Q: The target is S-adenosylmethionine decarboxylase proenzyme: MQAKIWNHSEWIKETQSKKLRQFFDEVLDKCGFHILDVTEHHFKPQGYTCLYLLSESHFAIHTFPEYGKSYIELSSCNMEYYKRFIELIKDL

The starting nanobody is: QLQLVESGGGLVQAGGSLRLSCTASGSGFAMGWFRQGPGKEREFVAVIRTIFGRTYYVDSVKGRFTISRDNAKNTLYLQMNSLKSEDTAVYYCAALVLRADGEDYWGKGTRVTVSS

Co-folded model of the target and the binder:
Amino acid sequence: MQAKIWNHSEWIKETQSKKLRQFFDEVLDKCGFHILDVTEHHFKPQGYTCLYLLSESHFAIHTFPEYGKSYIELSSCNMEYYKRFIELIKDL
Amino acid sequence: QLQLVESGGGLVQAGGSLRLSCTASGSGFAMGWFRQGPGKEREFVAVIRTIFGRTYYVDSVKGRFTISRDNAKNTLYLQMNSLKSEDTAVYYCAALVLRADGEDYWGKGTRVTVSS
Repeated sequence: MQAKIWNHSEWIKETQSKKLRQFFDEVLDKCGFHILDVTEHHFKPQGYTCLYLLSESHFAIHTFPEYGKSYIELSSCNMEYYKRFIELIKDL
Repeated sequence: QLQLVESGGGLVQAGGSLRLSCTASGSGFAMGWFRQGPGKEREFVAVIRTIFGRTYYVDSVKGRFTISRDNAKNTLYLQMNSLKSEDTAVYYCAALVLRADGEDYWGKGTRVTVSS
């Protein structure tokens, strides 16, 4: 059986790591994802990467404060939770 | 097009209170209040996240101003207490979008004048 993966990525305006974690921890939980682990790194002189390990999925945040934006990406084998994520953020 | 209409501005003596309202046709990622005093740049006052309701304030208004939202009426409020002359400004309602390539939406503003 071949794995089927749904992918979504976009640029967002927020670059502060604490605000990003507060928001996306809540978004992912509301969508039904289980957060298994979170790995994060603060770069010098600036920048932040956060990787969420989810059940059958992953979510990533990459900040670019010098450009005033961040890149997010969701990769999921769970179509139902993926669709909830898209619906939750599409009008934001 | 998202439309924002502010109301509730006026003349008030220092130490007094006003409540601003903003009726919106939508909400975006967050809704907030910004203000612009004479000859100054627009500055952040307060914001509320639409999904989870978290609030953030500029330090100069903490403890005096309260932002809130009535989801059923899609109406944003700013309760302003213990007003000071430095709070004199045009207050703008905004709907802030999440996407980097999206445009934030702004009302036309409501004037608040605090007299000593």

A: Every structure and outcome here is a prediction, with no binding measurement behind it.

Q: Numbering each chain sequentially, how does the nanobody fare with F29V+F52N+R99I?

A: It ranks far worse than the start. In the parent, binder Phe29 rests against target Phe23 and Leu92, binder Phe52 covers the target's helical Phe23, Glu26, Val27 and Lys30, and binder Arg99 forms a salt bridge with target Glu10. The mutant cannot be placed reliably. Losing aromatic surface and a charge pair is a plausible cause, but no single change can be blamed.

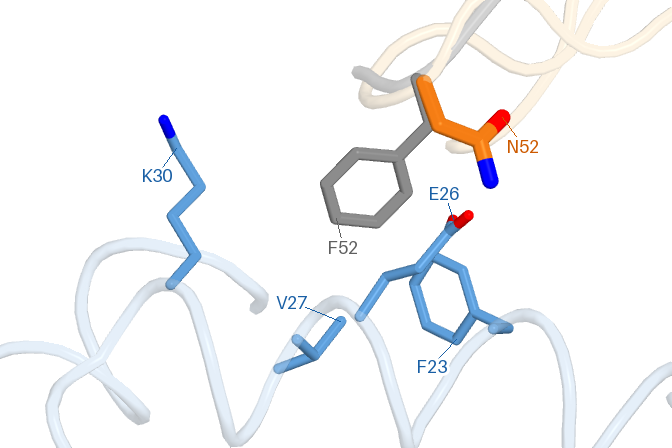
F52N beside target Phe23, Glu26, Val27 and Lys30, with the old side chain gray, the new one orange and target residues blue. Throughout, dashed lines are the polar contacts of just the one model drawn; the description keeps to bonds found in a majority of the models.

Q: What about G28K+F29I+V97Q?

A: This mutant also ranks far worse, and its position on the target is uncertain. The parent's Gly28 and Val97 only graze the target around its terminal Leu92. Longer polar side chains may fit poorly there, or isoleucine may fail to replace the ring of binder Phe29 against target Phe23.

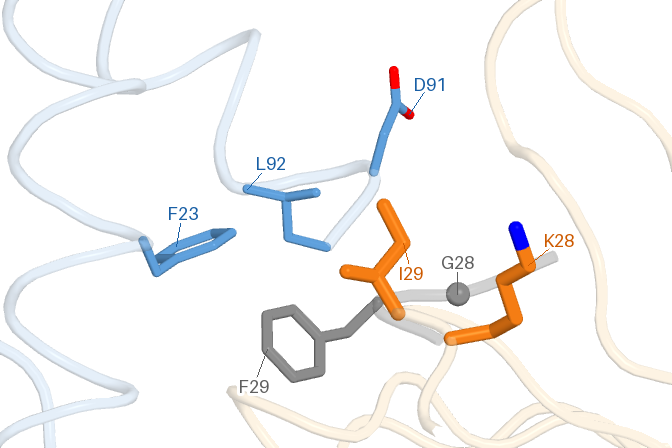
F29I and G28K with target Phe23, Asp91 and Leu92.

Q: And G28L+Y56N+L98V?

A: It ranks about level with the parent, which stays. Binder Tyr56 hydrogen-bonds to target Gln22, while binder Leu98 nestles against target Ile12 and Leu92 and pairs its backbone with Lys13 and Leu92. Neither replacement keeps a steady contact, and binder Leu28 just brushes target Lys19. The nanobody docks differently, so the tie says little about what the original arrangement tolerates.

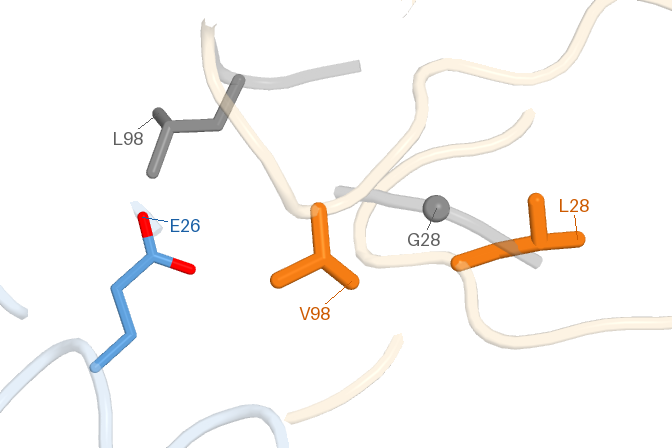
L98V and G28L, shown with target Glu26.

Q: What does R49L+V97R do?

A: It ranks better and becomes the parent. Where Val97 hardly reaches the target, binder Arg97 leans on target Leu92 and hydrogen-bonds to its backbone. Binder Leu49, like the arginine before it, only skims target Phe23, and binder Tyr56 gains contact with target Lys19. Removing a positive charge near that lysine may help, though the two changes cannot be separated.

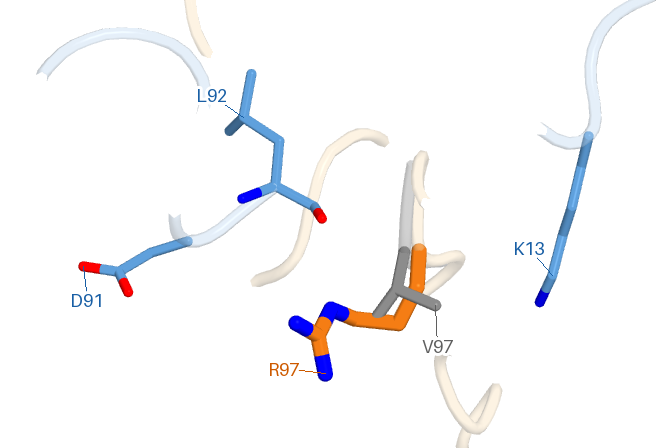
V97R near target Lys13, Asp91 and Leu92.

Q: How does F29Y+R97P+G102E compare with that?

A: The mutant ranks better, and all three changes carry forward. Binder Tyr29 keeps the ring against target Phe23 and Leu92, while binder Pro97 gives up the arginine's hydrogen bond. Binder Glu102 retains the backbone hydrogen bond to target Lys13, and binder Ala100 picks up target Lys69. Proline may stiffen the loop and glutamate may complement the nearby lysine, but the contacts do not settle the reason.

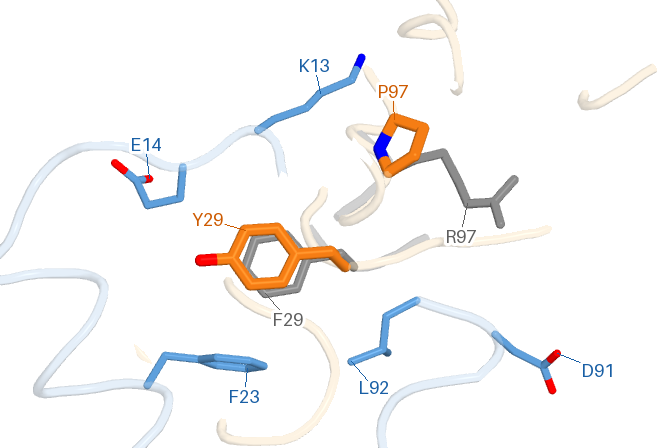
F29Y and R97P among target Lys13, Glu14, Phe23, Asp91 and Leu92.

Q: What happens with I51F+L98G?

A: It ranks far worse, with no dependable model of the complex. The parent's Ile51 sits against target Phe23, Leu88 and Leu92, and its Leu98 against target Ile12 and Leu92. Phenylalanine may be the wrong shape for the first patch. Glycine removes the side chain from the second and could loosen the backbone pairing with target Lys13.

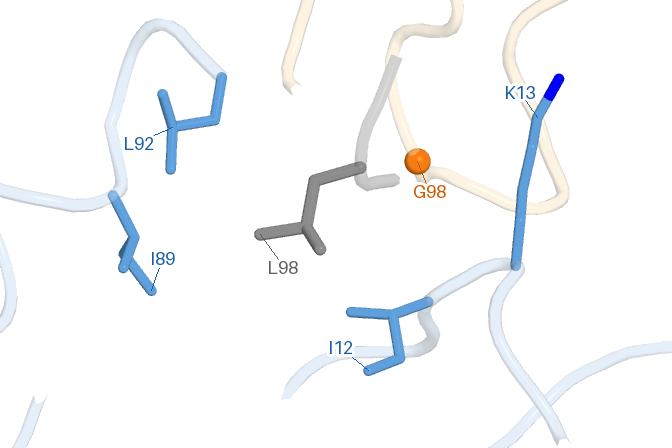
L98G with target Ile12, Lys13, Ile89 and Leu92.

Q: And with G28D+R99F+A100F?

A: This one ranks far worse. In the parent, Arg99 pairs with target Glu10, and Ala100 bonds backbone to backbone with target Trp11 while touching Ile12 and Lys69. The mutant docks another way: its Phe99 meets target Glu26 and Lys30, its Asp28 grazes target Lys19, and its Phe100 has no stable partner. The changes together seem to undo the hold on the target's strand.

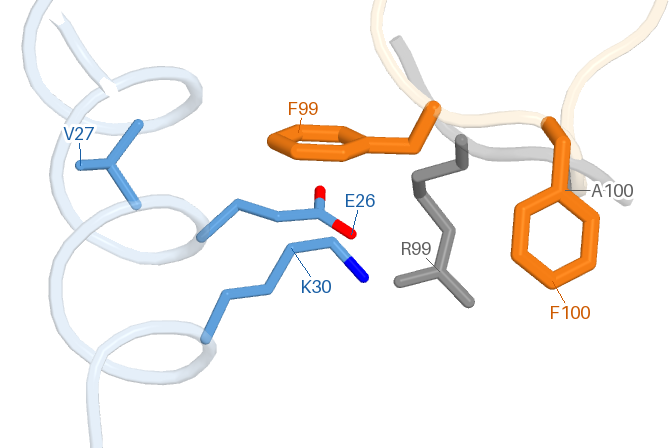
R99F and A100F, shown with target Glu26, Val27 and Lys30.

Q: What about R99N alone?

A: That change is enough to rank far worse. Binder Asn99 still hydrogen-bonds to target Glu10, but the salt bridge is gone. A short, neutral amide apparently cannot replace arginine's reach and positive charge beside this acidic residue.

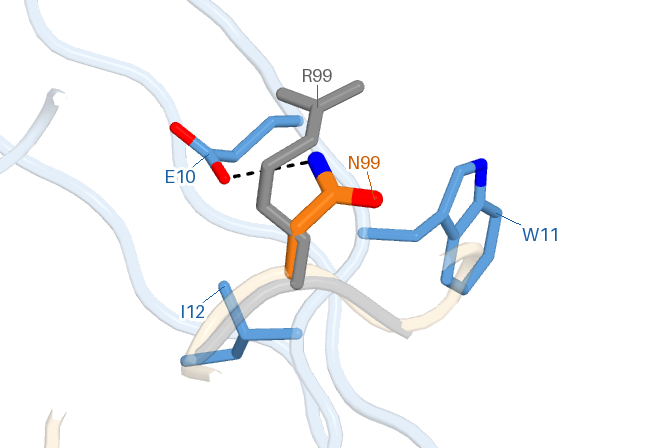
R99N beside target Glu10, Trp11 and Ile12.

Q: How does R54H do?

A: The ranking is about the same, so Arg54 stays. That binder arginine lies against target Gln22 and forms a salt bridge with Glu26. Histidine touches and hydrogen-bonds to both, and binder Leu98 gains contact with target Ile89. At this site, other polar contacts seem able to stand in for a charge pair.

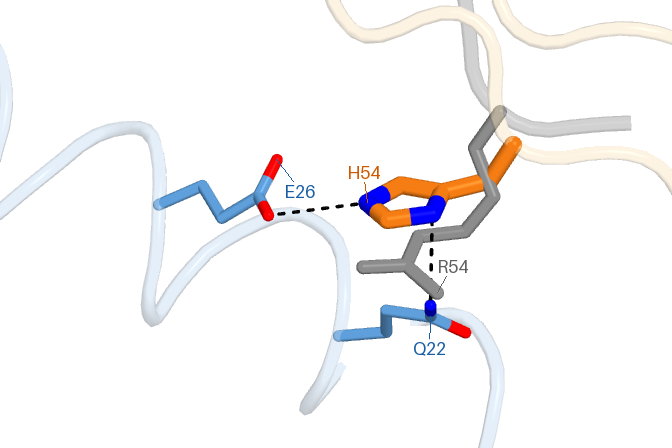
R54H with target Gln22 and Glu26.

Q: What comes of G28W?

A: It ranks far worse. Binder Gly28 lies just within reach of target Asp91 and Leu92, and with tryptophan there no convincing placement emerges. The large ring probably does not fit, or the loop needs flexibility that it restricts. A position with little contact is not necessarily spare room.

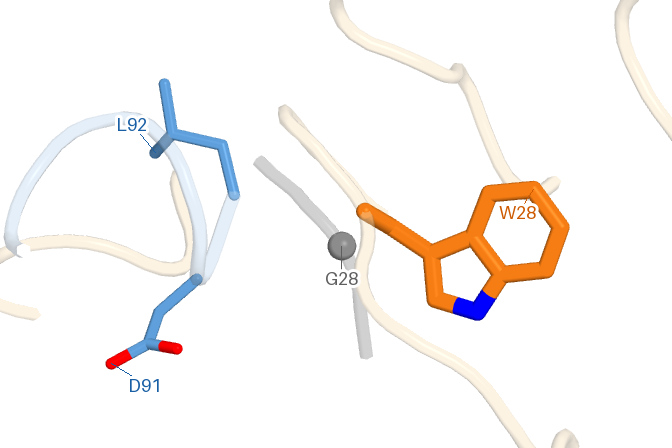
G28W near target Asp91 and Leu92.

Q: And F52G?

A: This mutant ranks better and is the new parent. Binder Phe52 spans target Phe23, Glu26, Val27 and Lys30, whereas glycine merely brushes Glu26. Binder Tyr29 trades target Leu92 for contact and a hydrogen bond with Glu14, binder Leu49 settles onto target Phe23, and binder Arg54 loses its salt bridge. Binder Ile51 now covers the patch the ring vacates, so removing bulk may let the neighbors seat better.

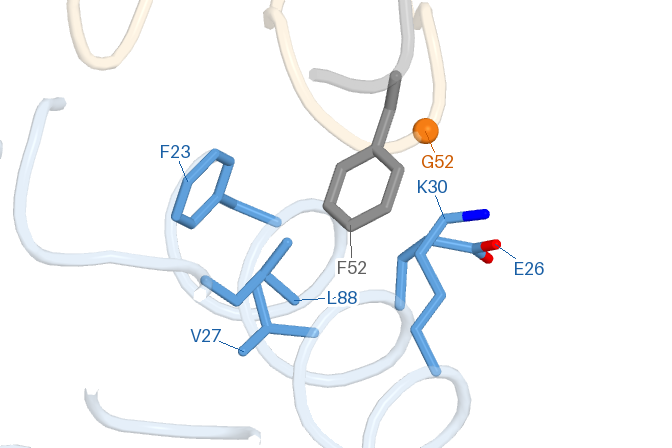
F52G with target Phe23, Glu26, Val27, Lys30 and Leu88.

Q: Where does G28I+T50L+A100V land?

A: It ranks far worse than its parent. Binder Ile28 and Leu50 scarcely reach target Leu92. Binder Val100 still touches target Trp11 and Ile12 but lacks alanine's backbone bond to Trp11. The binder's Arg99 also loses target Glu10, and its Leu98 loses target Ile89, despite new contacts with Leu92 elsewhere. Branched valine may disturb the strand pairing, although it is not tested alone.

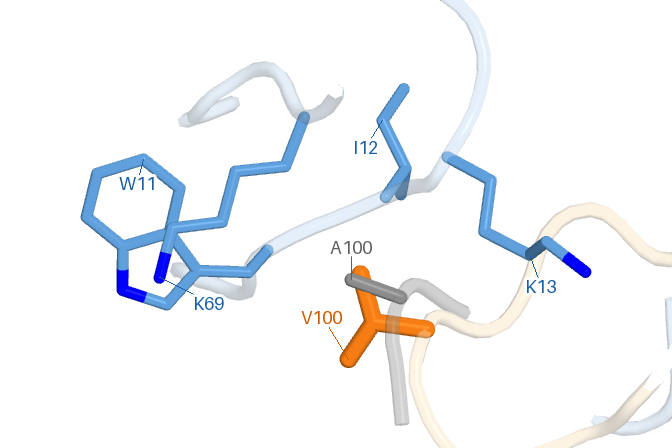
A100V beside target Trp11, Ile12, Lys13 and Lys69.

Q: What is the effect of P97L?

A: The ranking hardly moves, and the parent is kept. Binder Pro97 makes only glancing contact with target Lys13 and Leu92. Leucine adds a backbone hydrogen bond to Lys13, and binder Tyr56 reaches target Lys18, without a clear advantage. Proline's rigidity therefore seems dispensable here.

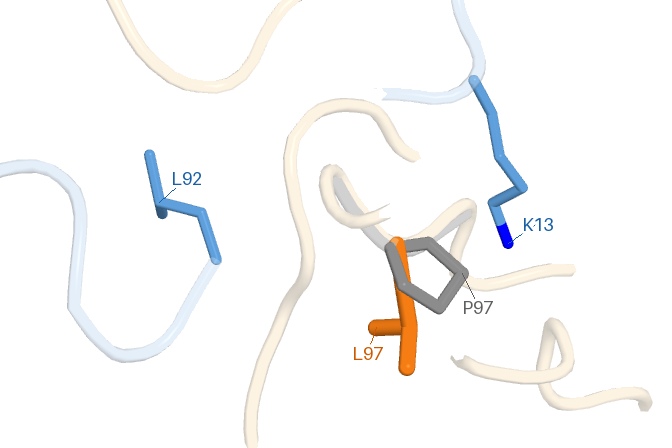
P97L with target Lys13 and Leu92.

Q: And of R54N?

A: It roughly ties with the parent and is not carried forward. Binder Asn54 rests against target Gln22 as arginine does, and binder Tyr56 again gains target Lys18. Arg54 has no salt bridge in this parent, which may be why its charge is not missed.

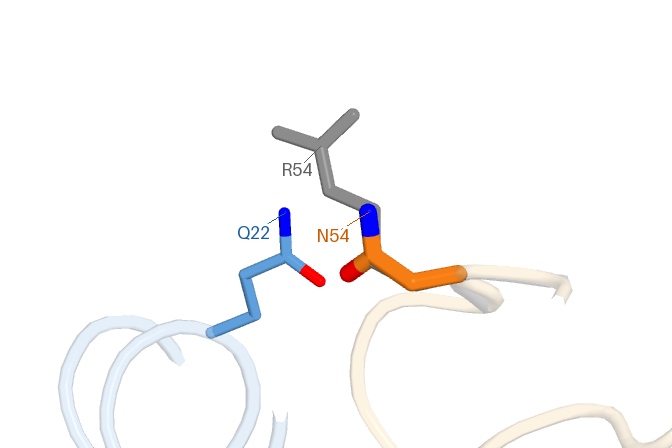
R54N next to target Gln22.

Q: How about T50F+L98T?

A: The pair ranks far worse, leaving the docking unresolved. The parent's Thr50 only skims target Phe23 and Leu92, but its Leu98 sits among target Ile12, Ile89 and Leu92. Smaller, polar threonine probably fills that hydrophobic site poorly, and a ring at binder position 50 could add crowding.

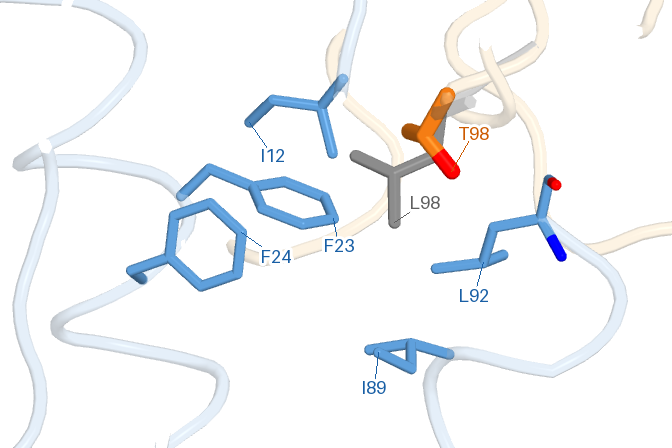
L98T among target Ile12, Phe23, Phe24, Ile89 and Leu92.

Q: What does L49I+I51P+Y56A give?

A: A mutant that ranks far worse and has no trustworthy placement. All three binder positions face the same target helix: Leu49 meets target Phe23, Ile51 covers the target surface from Phe23 to Lys30, and Tyr56 engages target Lys19 and Gln22. Proline may distort the loop, and alanine removes both ring and hydroxyl, but each change's share is unknown.

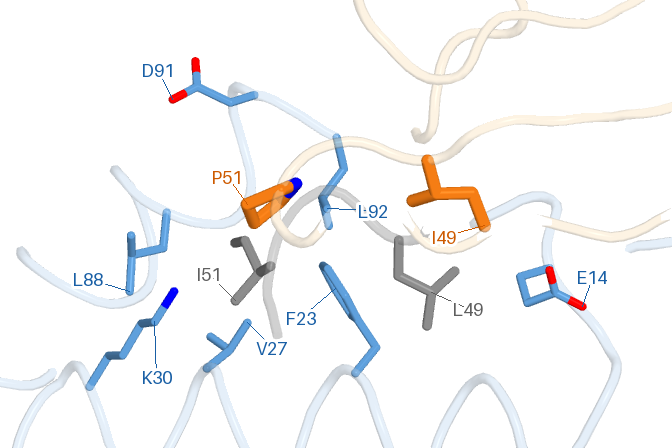
I51P and L49I with target residues including Phe23, Val27, Lys30 and Leu88.

Q: How does G28S+Y29M fare?

A: It ranks on a par with the parent, which remains in place. Binder Ser28 grazes target Asp91 and Leu92 just as glycine does. Binder Met29 keeps contact with target Glu14 and Phe23 without tyrosine's hydrogen bond, suggesting that covering this surface matters more than the bond. Binder Tyr56 gains target Lys18, while binder Arg99 loses its hydrogen bond to the backbone of target Leu92.

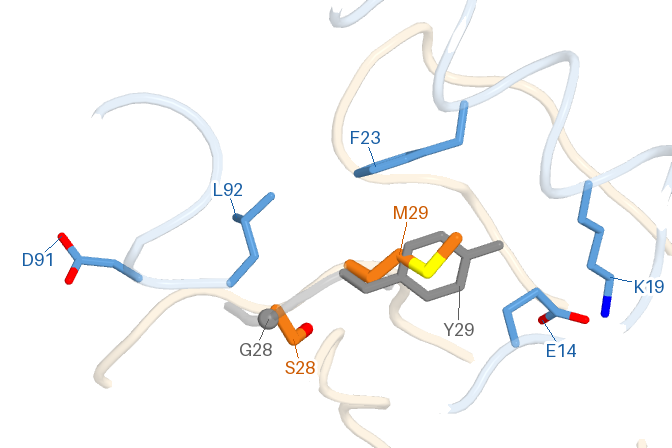
Y29M and G28S with target Glu14, Lys19, Phe23, Asp91 and Leu92.

Q: What about Y56V?

A: It ranks far worse. Binder Tyr56 lies along target Lys19 and hydrogen-bonds to Gln22, whereas valine makes no lasting contact and the nanobody shifts. Tyrosine's length and hydroxyl probably help hold this orientation. The earlier mutant containing Y56N ties with its parent, but it has other changes and docks differently.

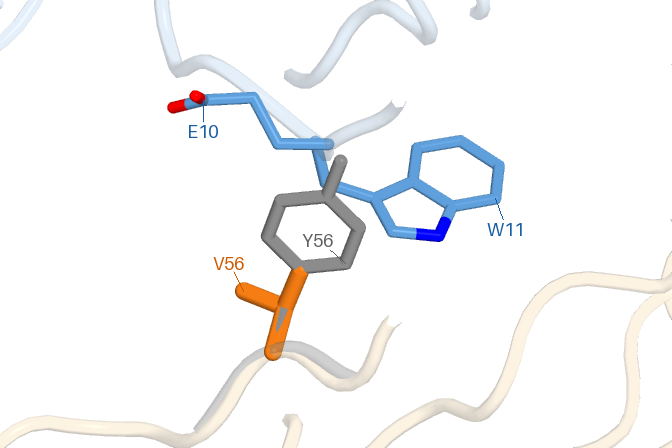
Y56V, shown with target Glu10 and Trp11.

Q: And L98S+A100H?

A: This mutant ranks far worse, and no reliable complex is predicted. The parent's Leu98 and Ala100 pair their backbones with target Lys13 and Trp11, and both side chains touch target Ile12. Serine gives up hydrophobic bulk, while histidine adds bulk where space may be tight. Either could upset the pairing.

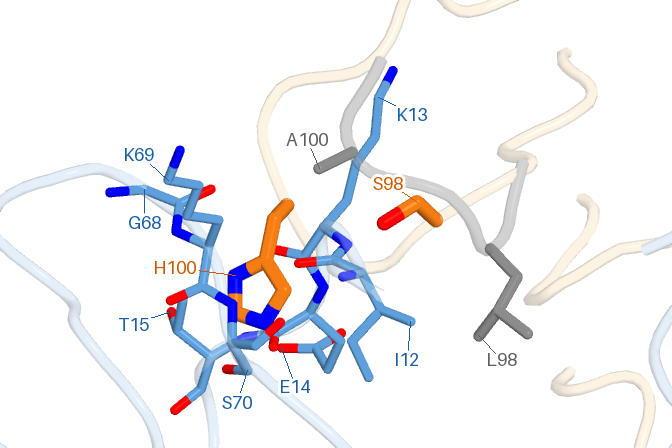
A100H and L98S with target residues including Ile12, Lys13, Glu14 and Lys69.

Q: Which design is best overall?

A: The one carrying F29Y+R49L+F52G+V97P+G102E. It ranks far better than the start, and its interface is predicted with confidence.

Its sequence is: QLQLVESGGGLVQAGGSLRLSCTASGSGYAMGWFRQGPGKEREFVAVILTIGGRTYYVDSVKGRFTISRDNAKNTLYLQMNSLKSEDTAVYYCAALPLRADEEDYWGKGTRVTVSS

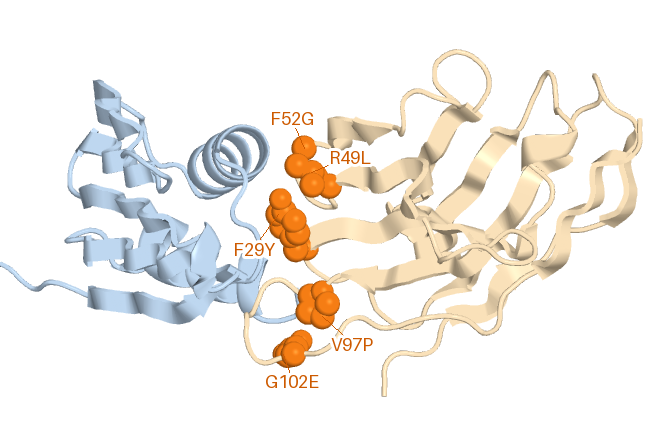
The whole final complex, with the target pale blue, the binder pale orange and side chains that differ from the start as orange spheres.

Q: So what does this target want from a binder?

A: The predictions favor a binder loop that pairs its backbone with target Trp11 and Lys13. In that loop they favor hydrophobic Leu98 against target Ile12, Ile89 and Leu92, and small Ala100 against target Trp11, Ile12 and Lys69, though both preferences rest on combined changes. The evidence is more direct for long, positive Arg99, which bridges to target Glu10 and bonds to the target backbone at Ile89, Lys90 and Leu92. Binder Glu102 and Asp104 both engage target Lys13, through a backbone hydrogen bond and a salt bridge respectively.

Around target Phe23, the favored binder offers nonpolar surface from Leu49, Ile51 and a tyrosine or methionine at 29, with glycine preferred to phenylalanine at 52. Its Tyr56 reaches target Lys19 and Gln22, while its positions 54 and 97 accept some variety. The predictions argue most clearly against asparagine at binder position 99, valine at 56 and tryptophan at 28, and more tentatively against a tiny or polar residue at 98 or a larger one at 100.